# Designing a minibinder for a DUF1697 protein

The target is a DUF1697 domain-containing protein from Paracoccaceae.

Target sequence: MTVWVALLRAVNVSGVNPLPMAGFRTMLADLGLSAAKTYIQTGNAVFRSDLAGPALSAGIADGVLARFGFRPPVFVIDRGAFQATLDANPFPQVEEPTHLHALFMERALPDAGFAFLNALAAEGEAFALRGRVLWLHLPQGFGRSPLAKRVMALPVDITARNLRSVRAIADLAQSLGPG

Starting binder sequence: SPFAAMVAAMSPAQLAALEVQLVAAIPSLKRQLRLHRRGLRRPRREHRRRKRRGQADEIDYQETETQFEEEEVRLLGTIDDAKEILALVRAARR

Co-folded model of the target and the binder:
């Protein structure tokens, strides 16, 4: 069975989309997603399944809708591809992992779609595109960054995880052992 | 602006329909932003309380704050874009 990472956007971060983690883990088991584990409450799961990525994404989103009343964007990535994202970190010199963010996009956008971002980067901010992942170095955080504001409004679903979380999720996926 | 060419290519009927949609969408997005911001009050109070007691999980809180900021920034950017498009549509219809 392939080991998968699932990232859910914008769960448990306000009063709008509550997702109890115990109920979510029960839902994953009921969907046949073996050995499911979660990392913190922000919608991070690892599990085993022989289903294809698109079927997993749709099945998890539909399951959350049926049980919890909202349908979040769900990003499903196999463990190997998730680890490759971490290994391809373009900012290895950045010492504070909570300042570096991997932005997972639901589909790739052409490089031309990102050219304007150079004008928006504040002092110390940087970005680099790696396939479907846009890496942002945001020493001042998301909330005060015009760069981040522009990126999050792009016409594609995006979810971000800081480098500390990416590492922890990769370790959790590895703990499921050989595929 | 990435929206100017799009608006310039629209027919009068398309412009009228888009104006109606944006006039409705902007207040709805602003309500979503207000609700999102209000939803952070309780988690922030709880984190401050736990921090004073030496019981805060800083890793969990930092990722929660990042996810809140991600969604807030998305709503702000979407509202800004909607307003820019509306201004372009209204200018094109004059």
């Amino acid at each position: 069975m392939t080991v998968w990472v699932a990232l859910l956007r914008a769960v448990n971060v306000s009063g709008v989309n509550p997702l109890p983690m115990a109920g979510f883990r029960t839902m994953l088991a009921d969907l046949g997603l073996s050995a499911a584990k979660t990392y913190i409450q922000t919608g991070n799961a690892v599990f085993r399944s022989d289903l294809a990525g698109p079927a997993l994404s749709a099945g998890i989103a539909d399951g959350v809708l049926a049980r919890f009343g909202f349908r979040p964007p769900v990003f499903v990535i196999d463990r190997g591809a998730f680890q490759a994202t971490l290994d391809a970190n373009p900012f290895p010199q950045v010492e504070e992992p909570t300042h570096l963010h991997a932005l997972f996009m639901e589909r790739a956008l052409p490089d031309a779609g990102f050219a304007f971002l150079n004008a928006l980067a504040a002092e110390g901010e940087a970005f680099a595109l790696r396939g479907r992942v846009l890496w942002l170095h945001l020493p001042q955080g998301f909330g005060r960054s015009p760069l981040a504001k522009r990126v999050m409004a792009l016409p594609v679903d995006i979810t971000a995880r800081n480098l500390r979380s990416v590492r922890a999720i990769a370790d959790l996926a590895q703990s499921l052992g050989p595929g | 602006s990435p929206f100017a060419a799009m608006v310039a290519a629209m027919s009068p009927a398309q412009l009228a329909a888009l104006e109606v949609q944006l006039v409705a969408a902007i207040p709805s997005l602003k309500r979503q932003l207000r609700l999102h911001r209000r939803g952070l009050r309780r988690p922030r109070r709880e984190h401050r309380r736990r921090k004073r007691r030496g019981q805060a999980d800083e890793i969990d809180y930092q990722e929660t704050e990042t996810q809140f900021e991600e969604e807030e920034v998305r709503l702000l950017g979407t509202i800004d874009d909607a307003k820019e498009i509306l201004a372009l549509v209204r200018a094109a219809r004059r």

Every structure and outcome here is computed, and none has been measured in the lab.

## The third helix and its surroundings

The first candidate carries R74N in the binder's third helix, and its predicted binding is far weaker than that of the starting design, our baseline. The binder's Arg74 rests against the target's Met152, close to the target's Arg9. Removing one of two neighboring positive charges might seem helpful, yet with asparagine the model cannot place the binder reliably. The long arginine side chain may provide support that outweighs any repulsion.

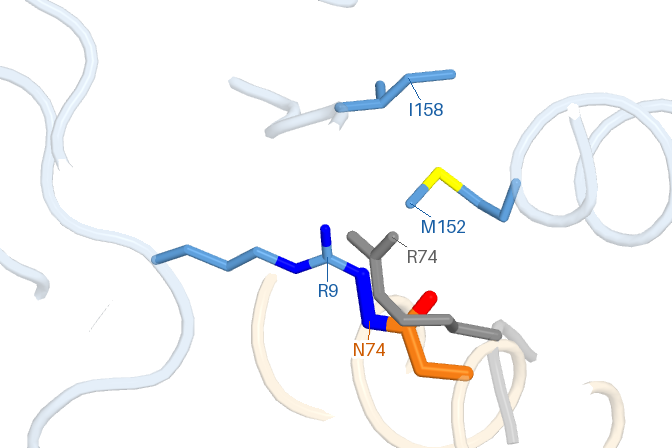
R74N near the target's Arg9, Met152 and Ile158, with the old side chain in gray, the new one in orange and target residues in blue. Throughout, dashed lines are the polar contacts of just the one model drawn; some don't hold up in repeat predictions, and the text doesn't count them.

With E69L, on the same helix, predicted binding is weaker. The binder's Glu69 lies against the target's Phe142 and Gly143 and hydrogen-bonds to the backbone of Phe142. Leucine touches the target's Phe142 and Lys149, but its hydrocarbon side chain cannot make that bond. The polar link to this loop appears to be worth more than the new nonpolar contact.

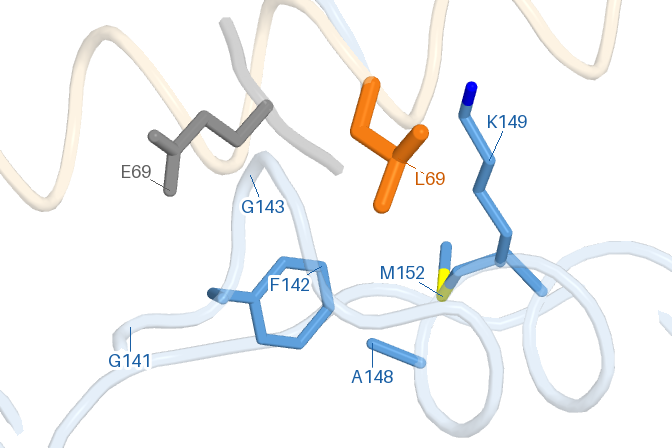
E69L with target residues including Phe142, Gly143 and Lys149.

E46R reverses a charge in the binder's second helix and makes the design more likely to bind, by the model. Neither the glutamate nor the arginine has a lasting contact with the target, so direct contacts do not explain the gain. Elsewhere, the binder's Leu40 and Pro43 now meet the target's Ser14, which suggests a small shift in how the helix sits. E46R joins the baseline.

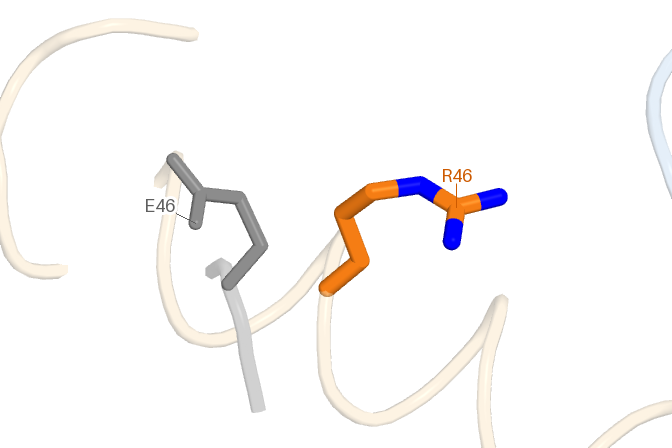
E46R, with no target residue close enough to be drawn.

## Around the target's Arg9 and Met152

Next comes E71Q, which weakens predicted binding. In the current baseline, the binder's Glu71 forms a salt bridge with the target's Arg9. Glutamine has nearly the same shape but no charge, and it only grazes the target's Ala10 and Val13. Because the two side chains are so alike in size, the lost charge is the likely cause.

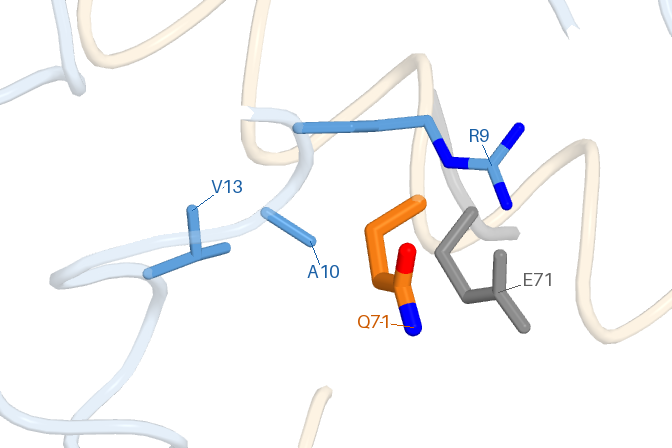
E71Q beside the target's Arg9, Ala10 and Val13.

The R74E candidate is much less likely to bind, by the model. On paper, glutamate could turn the repulsion between the binder's Arg74 and the target's Arg9 into an attraction. Instead, no dependable arrangement of the complex emerges. As with asparagine, losing arginine's reach toward the target's Met152 may be the problem, though there is no trustworthy structure to confirm it.

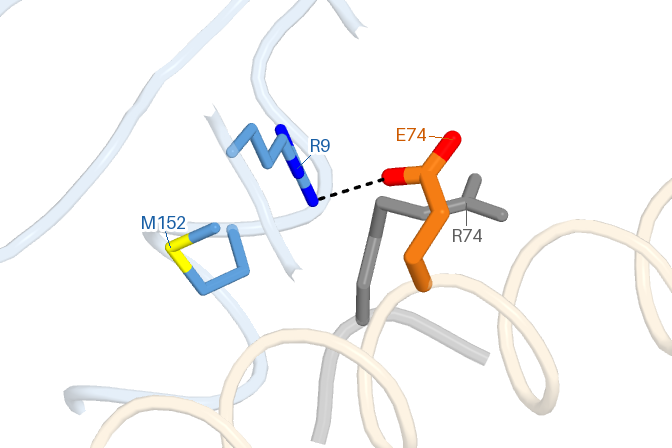
R74E near the target's Arg9 and Met152.

For V73K, predicted binding comes out weaker. The binder's Val73 nestles among the target's Phe142, Gly143, Ala148, Lys149 and Met152. Lysine keeps all these neighbors and even adds a hydrogen bond to the Gly143 backbone. However, it brings a long, charged side chain into a largely nonpolar spot beside the target's own Lys149, and that probably costs more than the bond returns.

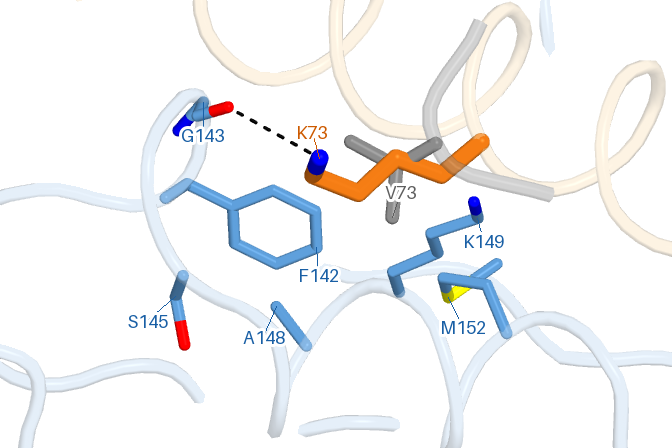
V73K among target residues including Phe142, Gly143, Ala148, Lys149 and Met152.

Another candidate tries R74Q, and predicted binding falls sharply. Glutamine is neutral and longer than asparagine, but the model again fails to settle on a position for the binder. Neither neutral amides nor an acid can stand in for the binder's Arg74. Its contact with the target's Met152 is a plausible reason, although arginine could also matter to the binder's own structure.

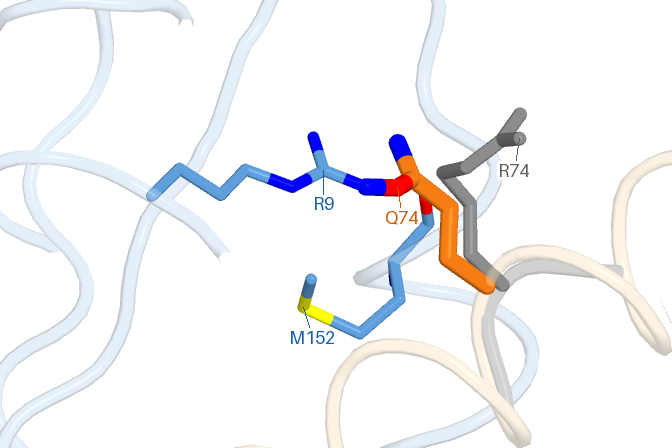
R74Q near the target's Arg9 and Met152.

E71K leaves the design far less likely to bind, by the model. The salt bridge from the binder's Glu71 to the target's Arg9 disappears, and lysine merely brushes the target's Val13 and Val16. Together with the glutamine result, this suggests a simple electrostatic pattern: near Arg9, a negative charge at position 71 does best, a neutral side chain less well, and a positive charge worst.

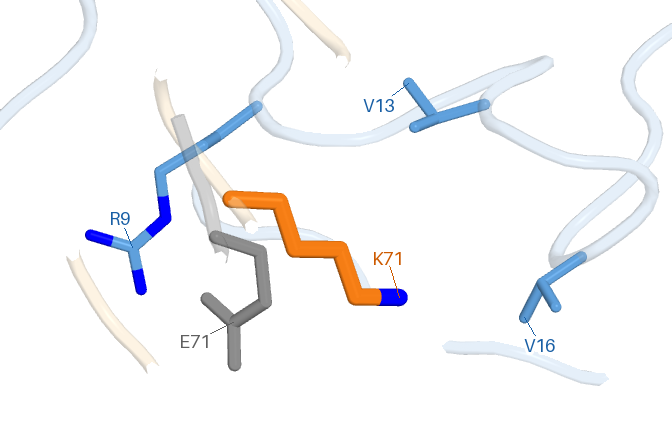
E71K beside the target's Arg9, Val13 and Val16.

## The patch around the target's Phe142

With E69Y, the model predicts weaker binding. In this baseline, the binder's Glu69 hydrogen-bonds to the backbone of the target's Gly143. Tyrosine spreads across the target's Phe142, Gly143 and Lys149 without replacing that bond, and the binder's Val73 loses touch with Phe142. As with leucine, extra nonpolar surface seems a poor trade for the backbone link.

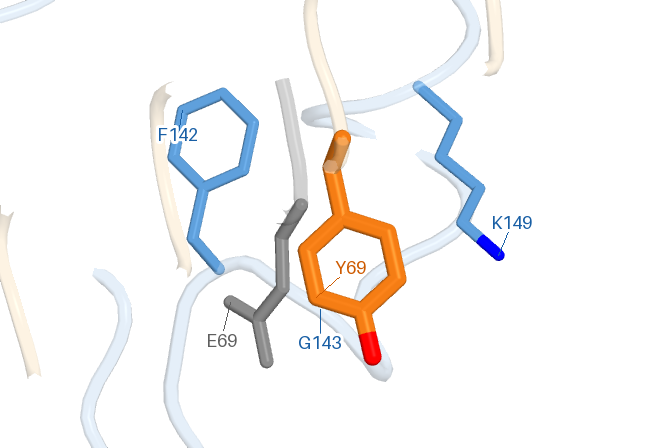
E69Y against the target's Phe142, Gly143 and Lys149.

E69K also makes the design less likely to bind, by the model. Lysine only skims the target's Phe142 and Gly143, and the backbone hydrogen bond is gone. Glutamate can accept a hydrogen bond from a backbone NH group, whereas charged lysine can only donate. Being long and polar is apparently not enough here.

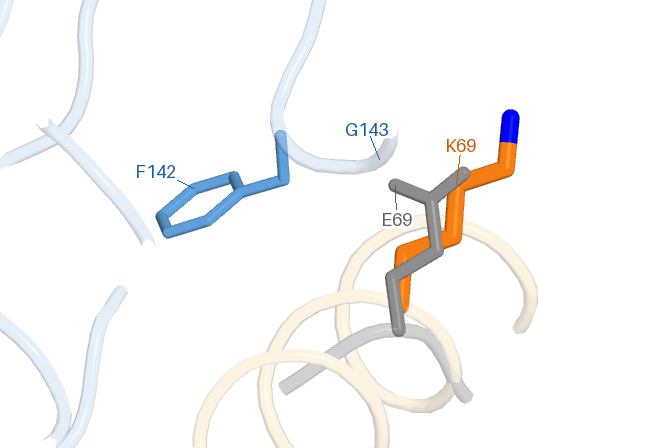
E69K beside the target's Phe142 and Gly143.

One position along, E70I makes predicted binding much stronger. The binder's Glu70 touches the target's Arg9, Met152 and Thr159, with hydrogen bonds to Thr159 and the backbone of Ala160. Isoleucine gives up those bonds and settles against the target's Phe142, Met152 and Ala160.

These new neighbors are all nonpolar. A glutamate in such surroundings must shed bound water, and its hydrogen bonds may not repay that cost, while isoleucine benefits from being buried. Farther along the helix, the binder's Asp60 gains contact with the target's Ile40 and Gln41, and the binder's Gln62 hydrogen-bonds to the target's Arg164. The baseline now carries E46R and E70I.

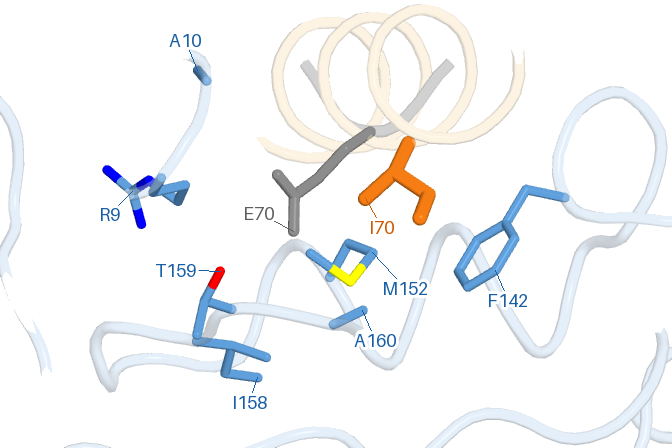
E70I with target residues including Arg9, Phe142, Met152, Thr159 and Ala160.

## The loop from the target's Val13 to Val16

The H36N candidate, altered in the binder's second helix, has stronger predicted binding. Histidine and asparagine both make only glancing contact with the target's Val13 and Ser14, so the position's own contacts offer no clear explanation. The neighboring binder residue, Leu35, now rests on the target's Val16, and the smaller side chain may let the helix sit more comfortably against this loop. H36N is carried forward with E46R and E70I.

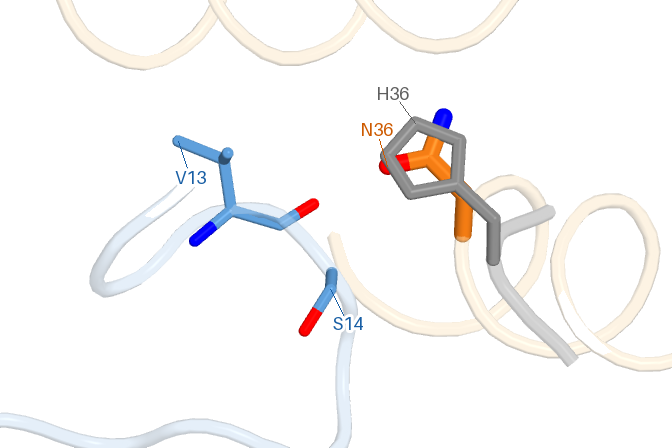
H36N near the target's Val13 and Ser14.

## The target's Lys149 and Arg150

Back on the third helix, D80V makes the design much less likely to bind, by the model. The binder's Asp80 forms a salt bridge with the target's Lys149, while valine finds no stable partner. Distant contacts change too, including the loss of the hydrogen bond between the binder's Asp60 and the target's Gln41. The salt bridge may therefore help hold the whole helix in position.

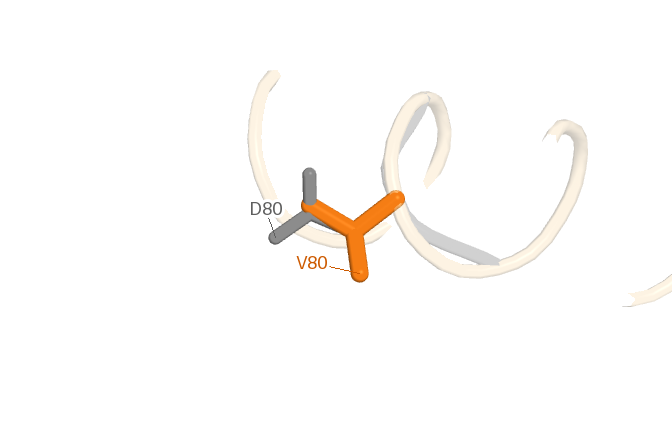
D80V, with the old binder laid onto the new pose and no target residue close enough to be drawn.

Next door, D81V leaves predicted binding about the same. The binder's Asp81 has a salt bridge with the target's Arg150, and valine replaces it with simple contact against the same residue. That contact may compensate, or the bridge may contribute little to begin with. Adjacent salt bridges can evidently differ greatly in importance. The baseline keeps Asp81.

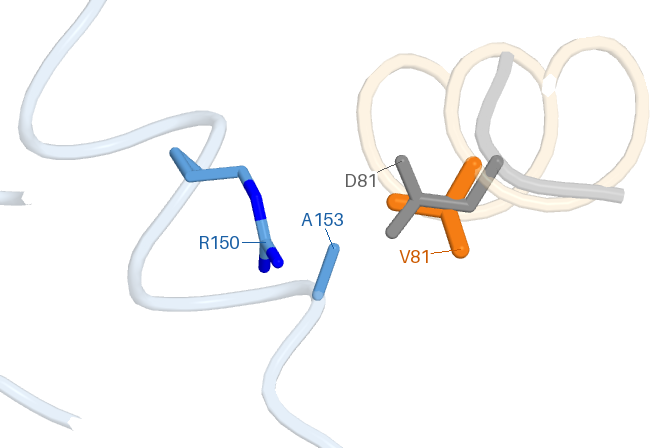
D81V beside the target's Arg150 and Ala153.

## The target's Phe142 and Gly143 loop

E69F weakens predicted binding by a wide margin. Phenylalanine lies against the target's Phe142, Gly143 and Lys149 but cannot reproduce the hydrogen bond from the binder's Glu69 to the Gly143 backbone. The binder's Val73 again loses Phe142, and the binder's Glu63 loses its salt bridge with the target's Arg164. Every replacement tried at position 69 drops the bond to this loop's backbone, making that the likeliest shared cause.

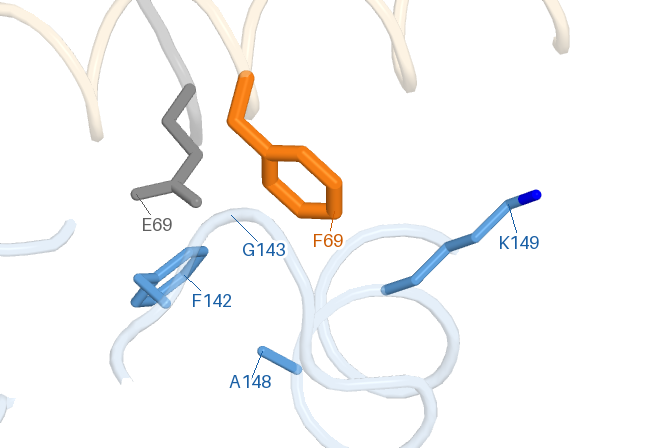
E69F against the target's Phe142, Gly143, Ala148 and Lys149.

With V73D, the design is far less likely to bind, by the model. Of the target residues surrounding the binder's Val73, aspartate keeps only Lys149, losing Phe142, Gly143, Ala148 and Met152. Charges of both signs have now fared worse than valine, which points to a preference for a compact, nonpolar side chain.

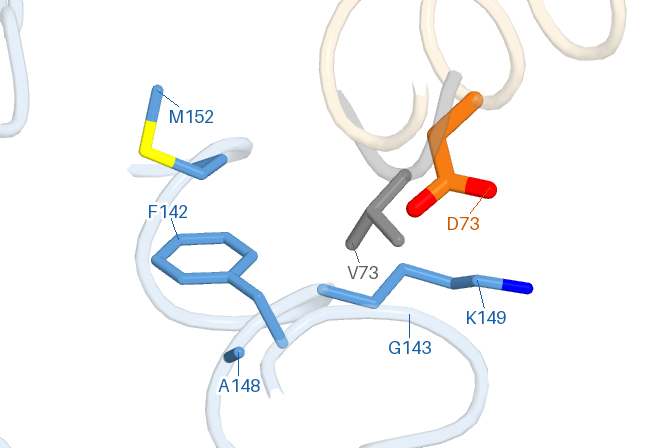
V73D with the target's Phe142, Gly143, Ala148, Lys149 and Met152.

## Beside the target's His101

The T66D candidate shows essentially no change in predicted binding. The binder's Thr66 hardly reaches the target's His101, whereas aspartate sits against it and hydrogen-bonds to both His101 and the target's Asn162. The new bonds may simply offset the cost of pulling a charged group out of water. The baseline keeps Thr66.

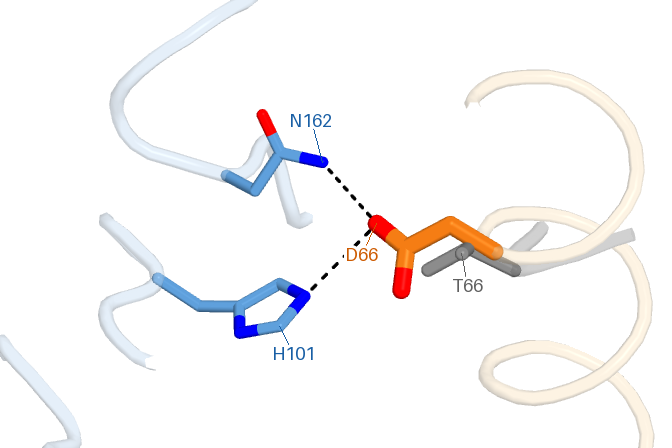
T66D beside the target's His101 and Asn162.

## The whole interface

The best design combines H36N, E46R and E70I. Its modelled interface is confident, and its predicted binding is far stronger than that of the starting design.

Final binder sequence: SPFAAMVAAMSPAQLAALEVQLVAAIPSLKRQLRLNRRGLRRPRRRHRRRKRRGQADEIDYQETETQFEIEEVRLLGTIDDAKEILALVRAARR

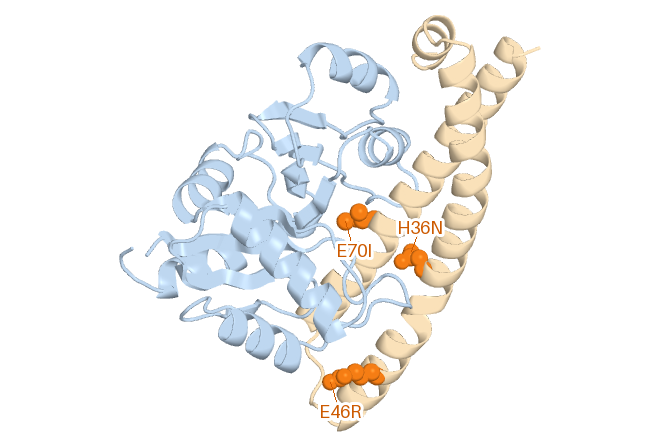
The final complex, with the target in pale blue, the binder in pale orange and the side chains that differ from the start as orange spheres.

The predictions favor a binder whose third helix carries the interface, with a nonpolar center. Isoleucine at binder position 70 and valine at 73 cover the patch around the target's Phe142 and Met152. At one end, the binder's Asp60, Gln62, Glu63, Thr64 and Gln67 make polar links to the target's Gln41, Ala160, Asn162 and Arg164, though no mutation tests them.

Around that center, the model prefers glutamate at binder position 69 for the target's loop backbone, arginine at 74 against the target's Met152, and aspartate at 80 for the target's Lys149. It also prefers glutamate at 71, although that residue's salt bridge to the target's Arg9 is not a steady feature of the final complex. Binder positions 66 and 81 tolerate the changes tried, while Asn36 and Arg46 seem to help indirectly.

The changes to avoid, by these predictions, are a charge at binder position 70 or 73, a hydrophobic residue or lysine at 69, loss of the acid at 71 or 80, and replacement of Arg74 to relieve an apparent charge clash.